The starting design is a 67-residue helical minibinder with no well-defined modelled position on its target, a GNAT-family acetyltransferase from Solobacterium. All structures and outcomes here are computational predictions, untested by experiment.

Target: MKVRKGSNMDRIETERLILRKFEFSDKDGLFEIMSDEQTSLDDGGYHASKSQDKQYLALMEILCKQQRFSIILKENQKMIGMINLQDDDRAVSSYELGFVMNPSYRRKGYTYEAVQALINYYFEHDLVQMFSVSCFPYNKASQKLIEKLGFVYEGKEHKGLHHAVYGPIDLLCYYKDRDE

Starting design: MTEKEKKLKKEASELMPELLELAEKLKNISMHFAFQLLSFIGEIGKGNEEQLRKLIVEHKKYIEKQQ

Co-folded model of the target and the binder:
Amino acid sequence: MKVRKGSNMDRIETERLILRKFEFSDKDGLFEIMSDEQTSLDDGGYHASKSQDKQYLALMEILCKQQRFSIILKENQKMIGMINLQDDDRAVSSYELGFVMNPSYRRKGYTYEAVQALINYYFEHDLVQMFSVSCFPYNKASQKLIEKLGFVYEGKEHKGLHHAVYGPIDLLCYYKDRDE
Amino acid sequence: MTEKEKKLKKEASELMPELLELAEKLKNISMHFAFQLLSFIGEIGKGNEEQLRKLIVEHKKYIEKQQ
């Protein structure tokens, strides 16, 4: 996998992908991803809603101001996934990492390529000291991907999240330190 | 649409601007919270008012802890 740095700090290029800040124009791609039922279940069970009212548009503007990256496929310039960074509560600088991939673009190595490139970028530029990530116990695909990315299992957060369909659900928790 | 559904829709639509204002004060929101908000905007009037009130309380507490 080859990472290419663009002319600005918010852009990462890989062999097949562009990672860039989430933009307002990505709203339809995000809706497409959220509208898949299994994808919804794997991210908490809230299903997508298509709306054009001002509250929907205001939320899109809020998302654009945050550390959130669209995964763009170079071949056709399609937004196929998203990576989200949330501040987490650690003694060192840390982000909780979240990711989602359009189901039509899974099993092609895109998620690994994108997430690995983002992690490498953040570590190489001293932007964070560690990442954390979690997944549901039933989600074996995410577990395998997280392990392939070099994350270390640290425990289970008992009833760590209210799932819309399953109710209180455990979270499997992982971390990755910057290599030094 | 029943009178109950009209009342719930009105209450949800009044709570959503407050919840969005709280979300804007956070540096980064989780993917889970973003998906909750996107879902609730489209589900107004389907009995989600109590969830919206809980999210408002939760995020006010979270913002207070960050200060």
């Amino acid at each position: 996998m080859k990472v290419r740095k663009g002319s600005n700090m918010d852009r990462i290029e890989t062999e097949r992908l562009i990672l860039r800040k989430f933009e307002f124009s990505d709203k339809d791609g995000l809706f497409e991803i959220m509208s898949d039922e299994q994808t919804s279940l794997d991210d908490g069970g809230y299903h997508a809603s298509k709306s054009q009212d001002k509250q929907y548009l205001a939320l899109m503007e809020i998302l654009c101001k945050q550390q959130r990256f669209s995964i763009i496929l170079k071949e056709n310039q399609k937004m196929i996934g998203m990576i989200n960074l949330q501040d987490d509560d650690r003694a060192v600088s840390s982000y909780e990492l979240g990711f989602v991939m359009n189901p039509s673009y899974r099993r092609k190595g895109y998620t690994y390529e994108a997430v690995q490139a983002l992690i490498n970028y953040y570590f190489e530029h001293d932007l964070v000291q560690m990442f954390s990530v979690s997944c549901f116990p039933y989600n074996k695909a995410s577990q395998k991907l997280i392990e392939k990315l070099g994350f270390v299992y640290e425990g289970k957060e008992h009833k760590g999240l209210h799932h819309a369909v399953y109710g209180p659900i455990d979270l499997l928790c992982y971390y990755k330190d910057r290599d030094e | 649409m029943t009178e109950k559904e009209k009342k719930l829709k009105k209450e949800a639509s009044e709570l959503m601007p407050e919840l969005l204002e709280l979300a804007e004060k956070l540096k980064n929101i989780s993917m889970h919270f973003a998906f909750q908000l996107l879902s609730f905007i489209g589900e107004i009037g389907k009995g989600n008012e109590e969830q919206l009130r809980k999210l408002i309380v939760e995020h006010k507490k979270y913002i207070e802890k960050q200060q």

Each step alters the best design so far, called the reference. Residues belong to the binder unless identified as the target's.

Q: What does Leu38Tyr do in helix 2?

A: It is predicted to be deleterious. Neither version settles into a reliable position, so contacts cannot explain the difference. Leu38 stays.

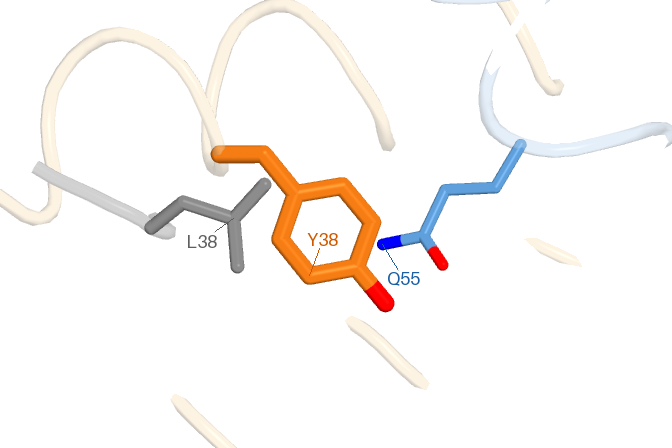
Leu38Tyr near target Gln55, with the old binder overlaid on the new pose, the old side chain gray, the new one orange and target residues blue. The close-ups each come from a single predicted structure, whose polar contacts are dashed; the description keeps to bonds found in a majority of the models.

Q: How does Ile29Ala, in the loop before helix 2, fare?

A: Predicted binding is improved, and this becomes the reference. The binder now has a defined position, with the Ala29 backbone hydrogen-bonding to target Gln66, Arg68 and Asn84. A smaller side chain probably lets the main chain approach these partners.

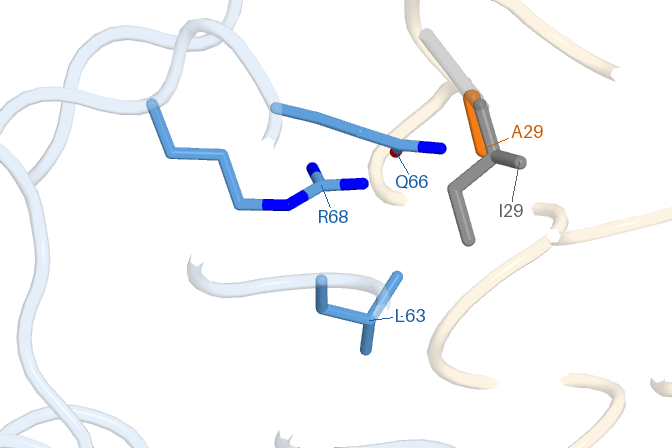
Ile29Ala with target Leu63, Gln66 and Arg68.

Q: What follows from Met31Asp in helix 2?

A: The substitution is predicted to weaken binding greatly and is discarded. Met31 rests against target Asp43, Met82, Asn84 and Val100, whereas the variant has no reliable placement. A short, charged side chain probably suits neither the nonpolar neighbors nor the acidic one.

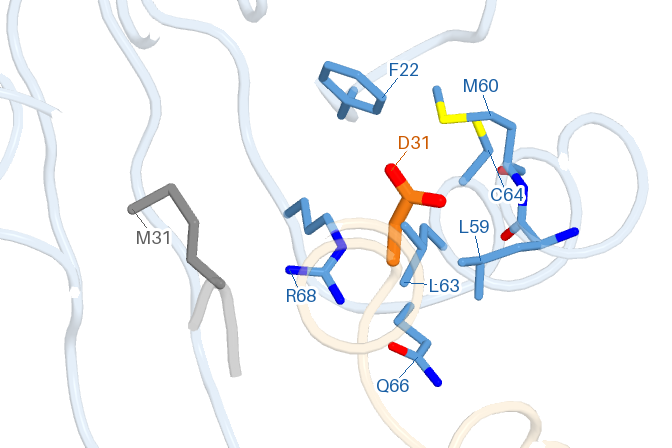
Met31Asp overlaid on the earlier pose, near target Phe22, Leu63 and Arg68.

Q: What about Phe35Met with Leu38Asp, both in helix 2?

A: Predicted binding is sharply reduced, so the reference stands. Phe35 touches target Leu30, Phe31, Met34 and Ala48, while Leu38 meets target Phe31, Ala48, Tyr56, Leu59 and Met60. The variant's position is uncertain. Burying a charge in this oily patch may be costly, though neither substitution is isolated.

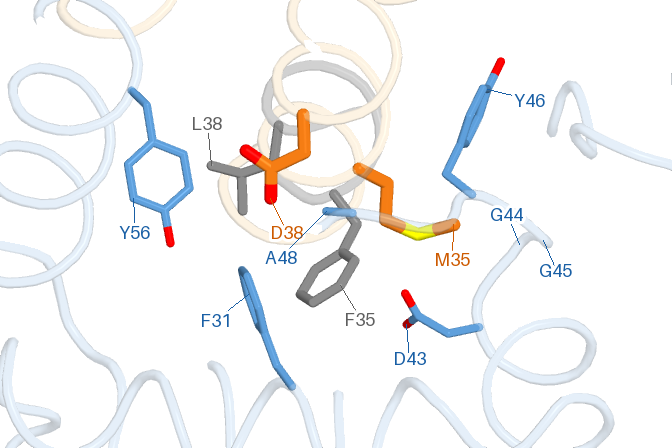
Phe35Met and Leu38Asp overlaid on the earlier pose, near target Phe31, Ala48 and Tyr56.

Q: How do Met31Leu, His32Val and Phe35Met act together in helix 2?

A: They are predicted to be strongly deleterious and are dropped. No dependable binding mode remains. Besides altering the packing at 31 and 35, they remove His32, which lies against target Gly44, Tyr46 and Leu161 and hydrogen-bonds to the target's His162 backbone. Valine cannot make that bond, but any of the substitutions could contribute.

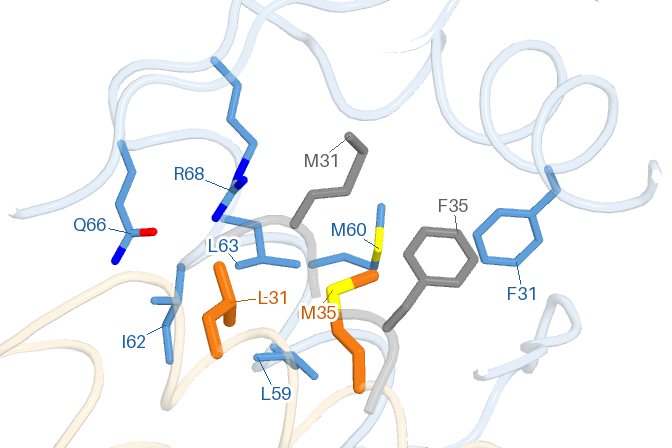
Met31Leu and Phe35Met overlaid on the earlier pose, near target Phe31, Leu63 and Arg68.

Q: What comes of Glu24Asp in helix 1 with Leu26Pro in the loop?

A: The pair is predicted to strengthen binding and is carried forward. Asp24 keeps the contact with target Ile62, adding a salt bridge to target Lys65 and a backbone hydrogen bond to target Gln66. Position 26 trades its own bond to target Gln66 for packing and backbone pairing with target Asp87, while Asn28 leaves target Gln67. Proline may stiffen the loop in a useful shape, although the credit cannot be divided.

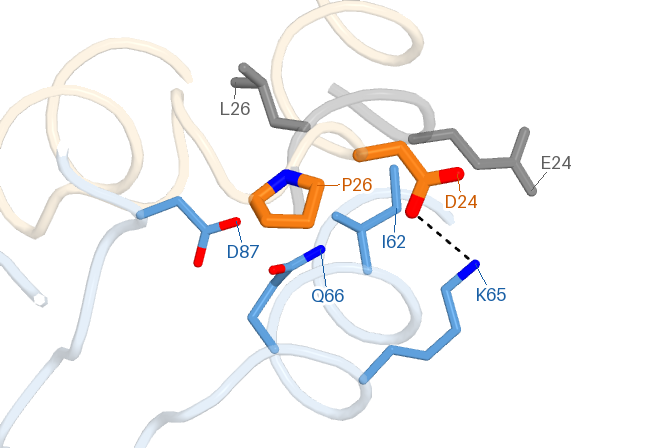
Glu24Asp and Leu26Pro with target Ile62, Lys65, Gln66 and Asp87.

Q: What happens with Phe35Met and Ile41Leu in helix 2?

A: Predicted binding is essentially unchanged, and neither is kept. Position 35 holds on to target Met34 but loses target Asp43, as does the His32 backbone. Position 41 still touches target Gln55 and Tyr56 but no longer target Leu59.

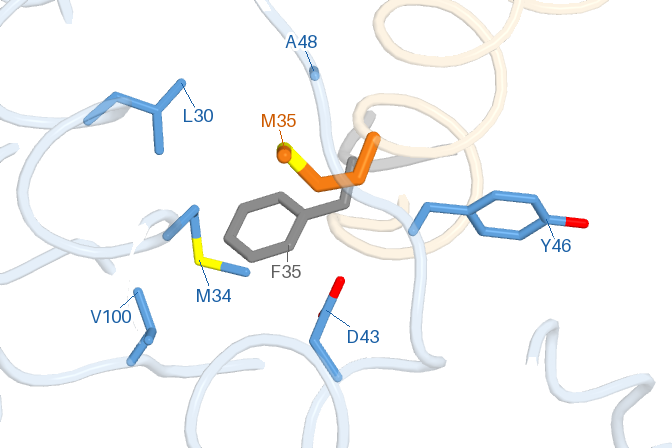
Phe35Met with target Met34, Asp43 and Tyr46.

Q: And Phe35Met alone?

A: This is predicted to be beneficial and joins the reference. Met35 gives up target Asp43 but reaches target Tyr46 and His47 as well as Met34, perhaps because a flexible chain follows the surface better than a rigid ring. Ile41 also gains target Asp53. The comparison suggests that Ile41Leu cancels this benefit in the previous step.

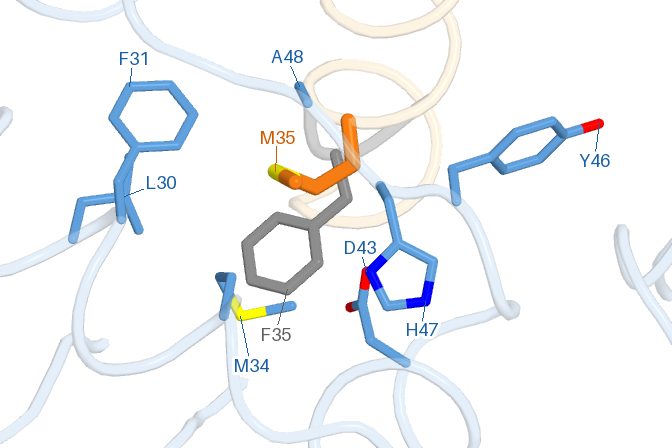
Phe35Met with target Met34, Tyr46, His47 and Ala48.

Q: How does Ala34Phe in helix 2 compare?

A: Predicted binding is reduced, so Ala34 remains. Alanine touches only target Leu63, and the ring adds target Leu30, Leu59 and Met60. However, Met35 loses target His47 and Ile41 loses target Asp53. The extra bulk may shift the helix, offsetting the new packing.

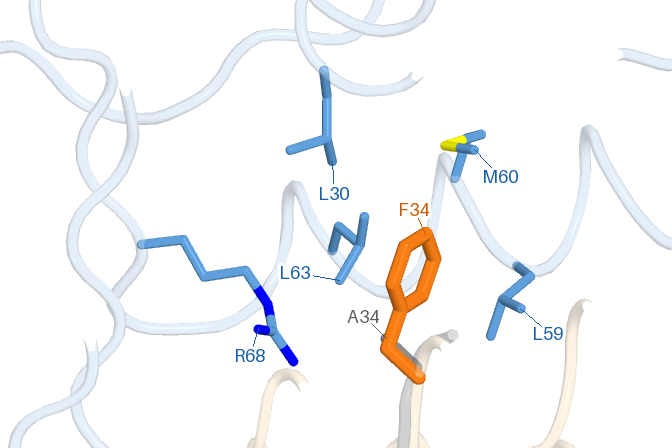
Ala34Phe with target Leu30, Leu59, Met60 and Leu63.

Q: What is the effect of Ala23Leu in helix 1, Ala29Phe in the loop and Ala34Gln in helix 2?

A: They are predicted to weaken binding severely and are rejected. The alanines sit close to the target: Ala23 at its Gln66, Ala29 at its Gln66, Arg68, Asn84 and Gln86, and Ala34 at its Leu63. The variant cannot be placed reliably. Crowding would fit the other results at 29 and 34, but no single cause is established.

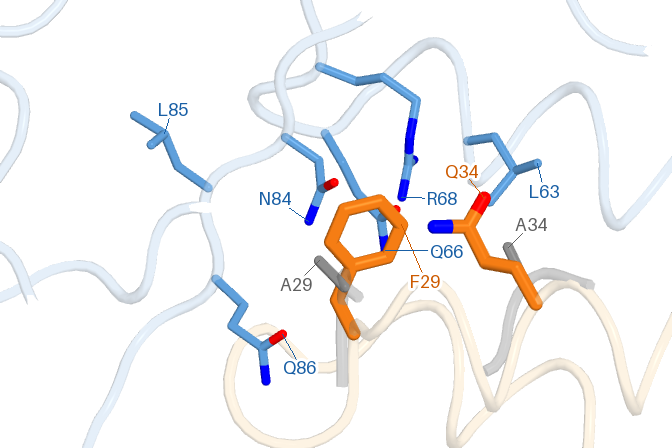
Ala29Phe and Ala34Gln overlaid on the earlier pose, near target Leu63, Gln66 and Asn84.

Q: How do Lys7Glu and Pro17Asn in helix 1 fare with Leu38Ser in helix 2?

A: Predicted binding is improved, and all three are retained. Position 7 has no lasting target contact in either form. Asn17, unlike proline, hydrogen-bonds to target Gln55, as does the Ser13 side chain now. Position 38 exchanges packing against target Phe31, Tyr56 and Leu59 for a hydrogen bond to the target's Ser49 backbone. These polar links, or a more regular helix without proline, could explain the gain.

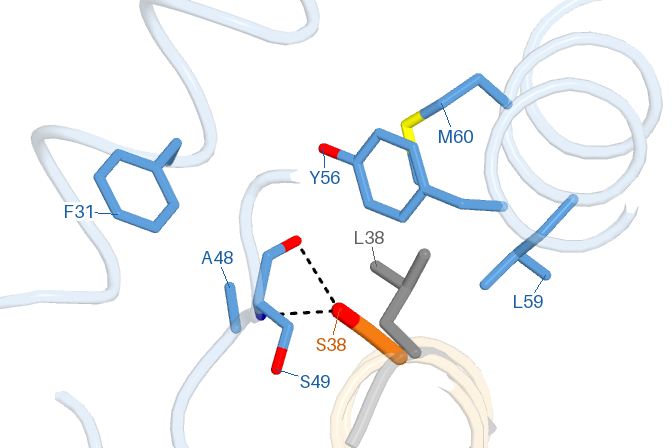
Leu38Ser with target Phe31, Ser49, Tyr56 and Leu59.

Q: What does Leu37Glu do in helix 2?

A: It is predicted to be highly deleterious, and Leu37 stays. Leucine nestles against target Leu59, while the glutamate variant has no settled position. This nonpolar surface probably offers nothing to compensate for burying a charge.

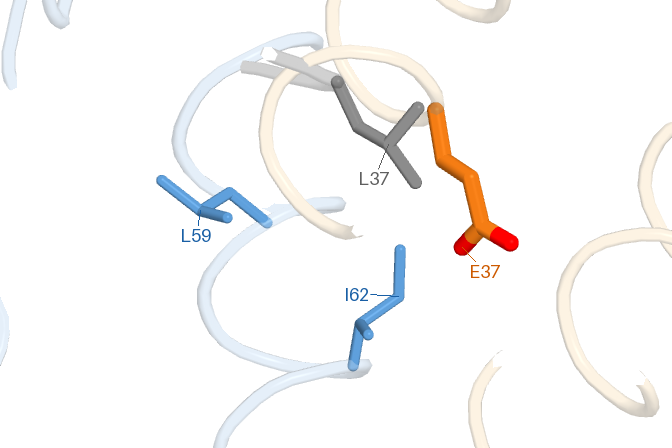
Leu37Glu with target Leu59 and Ile62.

Q: What about Leu20Ala in helix 1, Lys27Gln in the loop and Ser38Val in helix 2?

A: Predicted binding is greatly reduced, so the reference holds. The variant's placement is uncertain. Alanine is probably too short to span target Gln55, Leu59 and Ile62 as Leu20 does, and valine lacks the hydroxyl that bonds to target Ser49. Lys27 only grazes target Gln86 and Asp87, making it a less obvious cause.

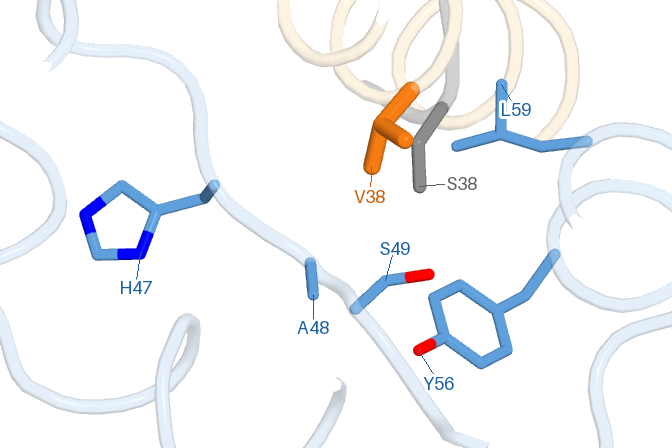
Ser38Val with target Ala48, Ser49 and Tyr56.

Q: What results from Ser13Asp in helix 1 with Ser39Glu in helix 2?

A: The pair is predicted to weaken binding substantially and is set aside. Ser13 hydrogen-bonds to target Gln55, and Ser39 lies against target Tyr46. With both replaced, no clear binding mode emerges. Either close approach may lack room for a larger, charged group.

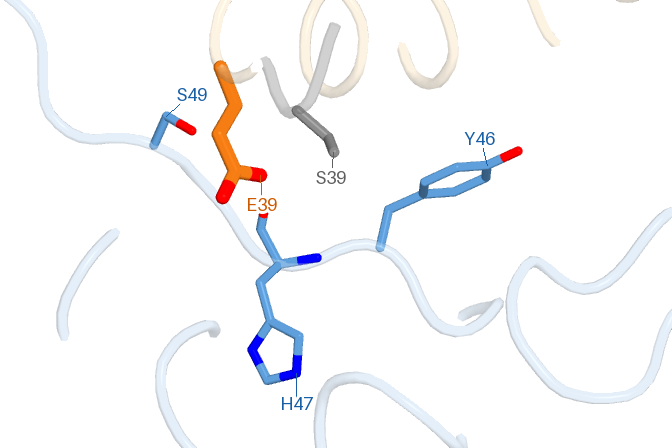
Ser39Glu overlaid on the earlier pose, near target Tyr46, His47 and Ser49.

Q: How does Asp24Lys in helix 1 fare with His59Met in helix 3?

A: The combination is predicted to be beneficial and becomes the reference. Lys24 still touches target Ile62 but loses the salt bridge to target Lys65, which thus appears dispensable. Position 59 stays clear of the target, and Gln36 gains a hydrogen bond to target Tyr46. The contacts only partly explain this result.

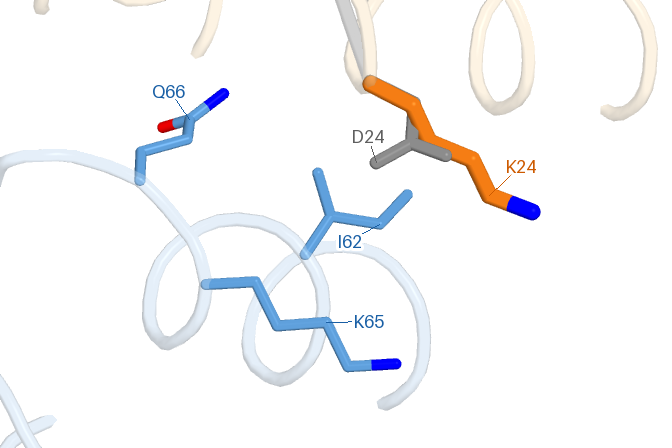
Asp24Lys with target Ile62, Lys65 and Gln66.

Q: What follows from Met16Leu in helix 1 with Ile41Leu in helix 2?

A: Predicted binding is reduced, and both are discarded. Position 16 still meets target Gln55, and position 41 still meets target Asp53, Gln55 and Tyr56. The His32 backbone loses its bond to target Asp43, but that also happens with Phe35Met alone, so the contacts give no clear explanation.

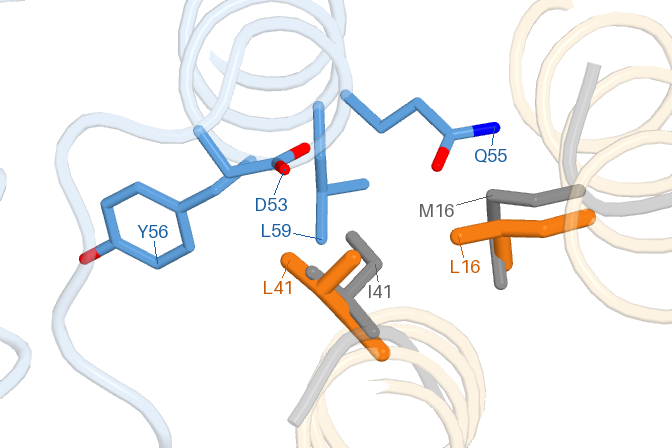
Met16Leu and Ile41Leu with target Asp53, Gln55 and Tyr56.

Q: What happens with Lys27Gln in the loop plus Leu37Met and Ile41His in helix 2?

A: They are predicted to be strongly deleterious and are not kept. Gln27 loses lysine's faint contact with the target, while Met37 stays against target Leu59. His41 preserves isoleucine's packing partners and adds hydrogen bonds to target Ser49 and Asp53. Partly burying a polar ring may cost more than those bonds return, but the cause is unresolved.

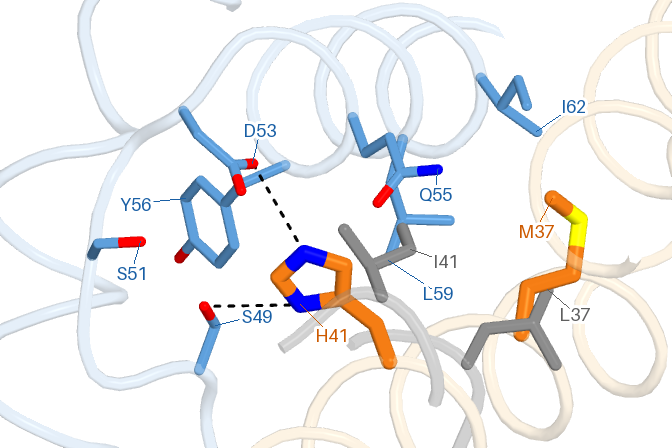
Leu37Met and Ile41His with target Ser49, Asp53, Tyr56 and Leu59.

The best design overall carries Lys7Glu, Pro17Asn, Glu24Lys, Leu26Pro, Ile29Ala, Phe35Met, Leu38Ser and His59Met. Its modelled interface is well defined, and predicted binding is far better than at the start.

Final design: MTEKEKELKKEASELMNELLELAKKPKNASMHFAMQLSSFIGEIGKGNEEQLRKLIVEMKKYIEKQQ

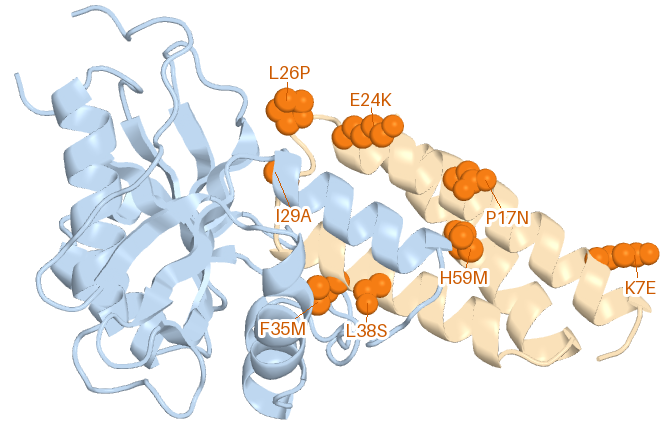
The final complex, with the target pale blue, the binder pale orange and side chains that differ from the start as orange spheres.

Against this target, the predictions favor a close-fitting loop, with small Ala29 bonding through its backbone to target Arg68 and Asn84 and Pro26 pairing with target Asp87. They favor nonpolar packing from Leu20 and Leu37 against target Leu59, Met31 and Met35 against target Met34, and Ile41 against target Tyr56, with alanine at 34. The best design adds neutral polar partners: Ser13 and Asn17 for target Gln55, His32 for target Asp43, Gln36 for target Tyr46 and Ser38 for target Ser49. Several of these are supported only by combined substitutions. The predictions argue most clearly against acidic side chains at 31 and 37 and bulk at 29 and 34, and they caution that extra contacts need not make a better design.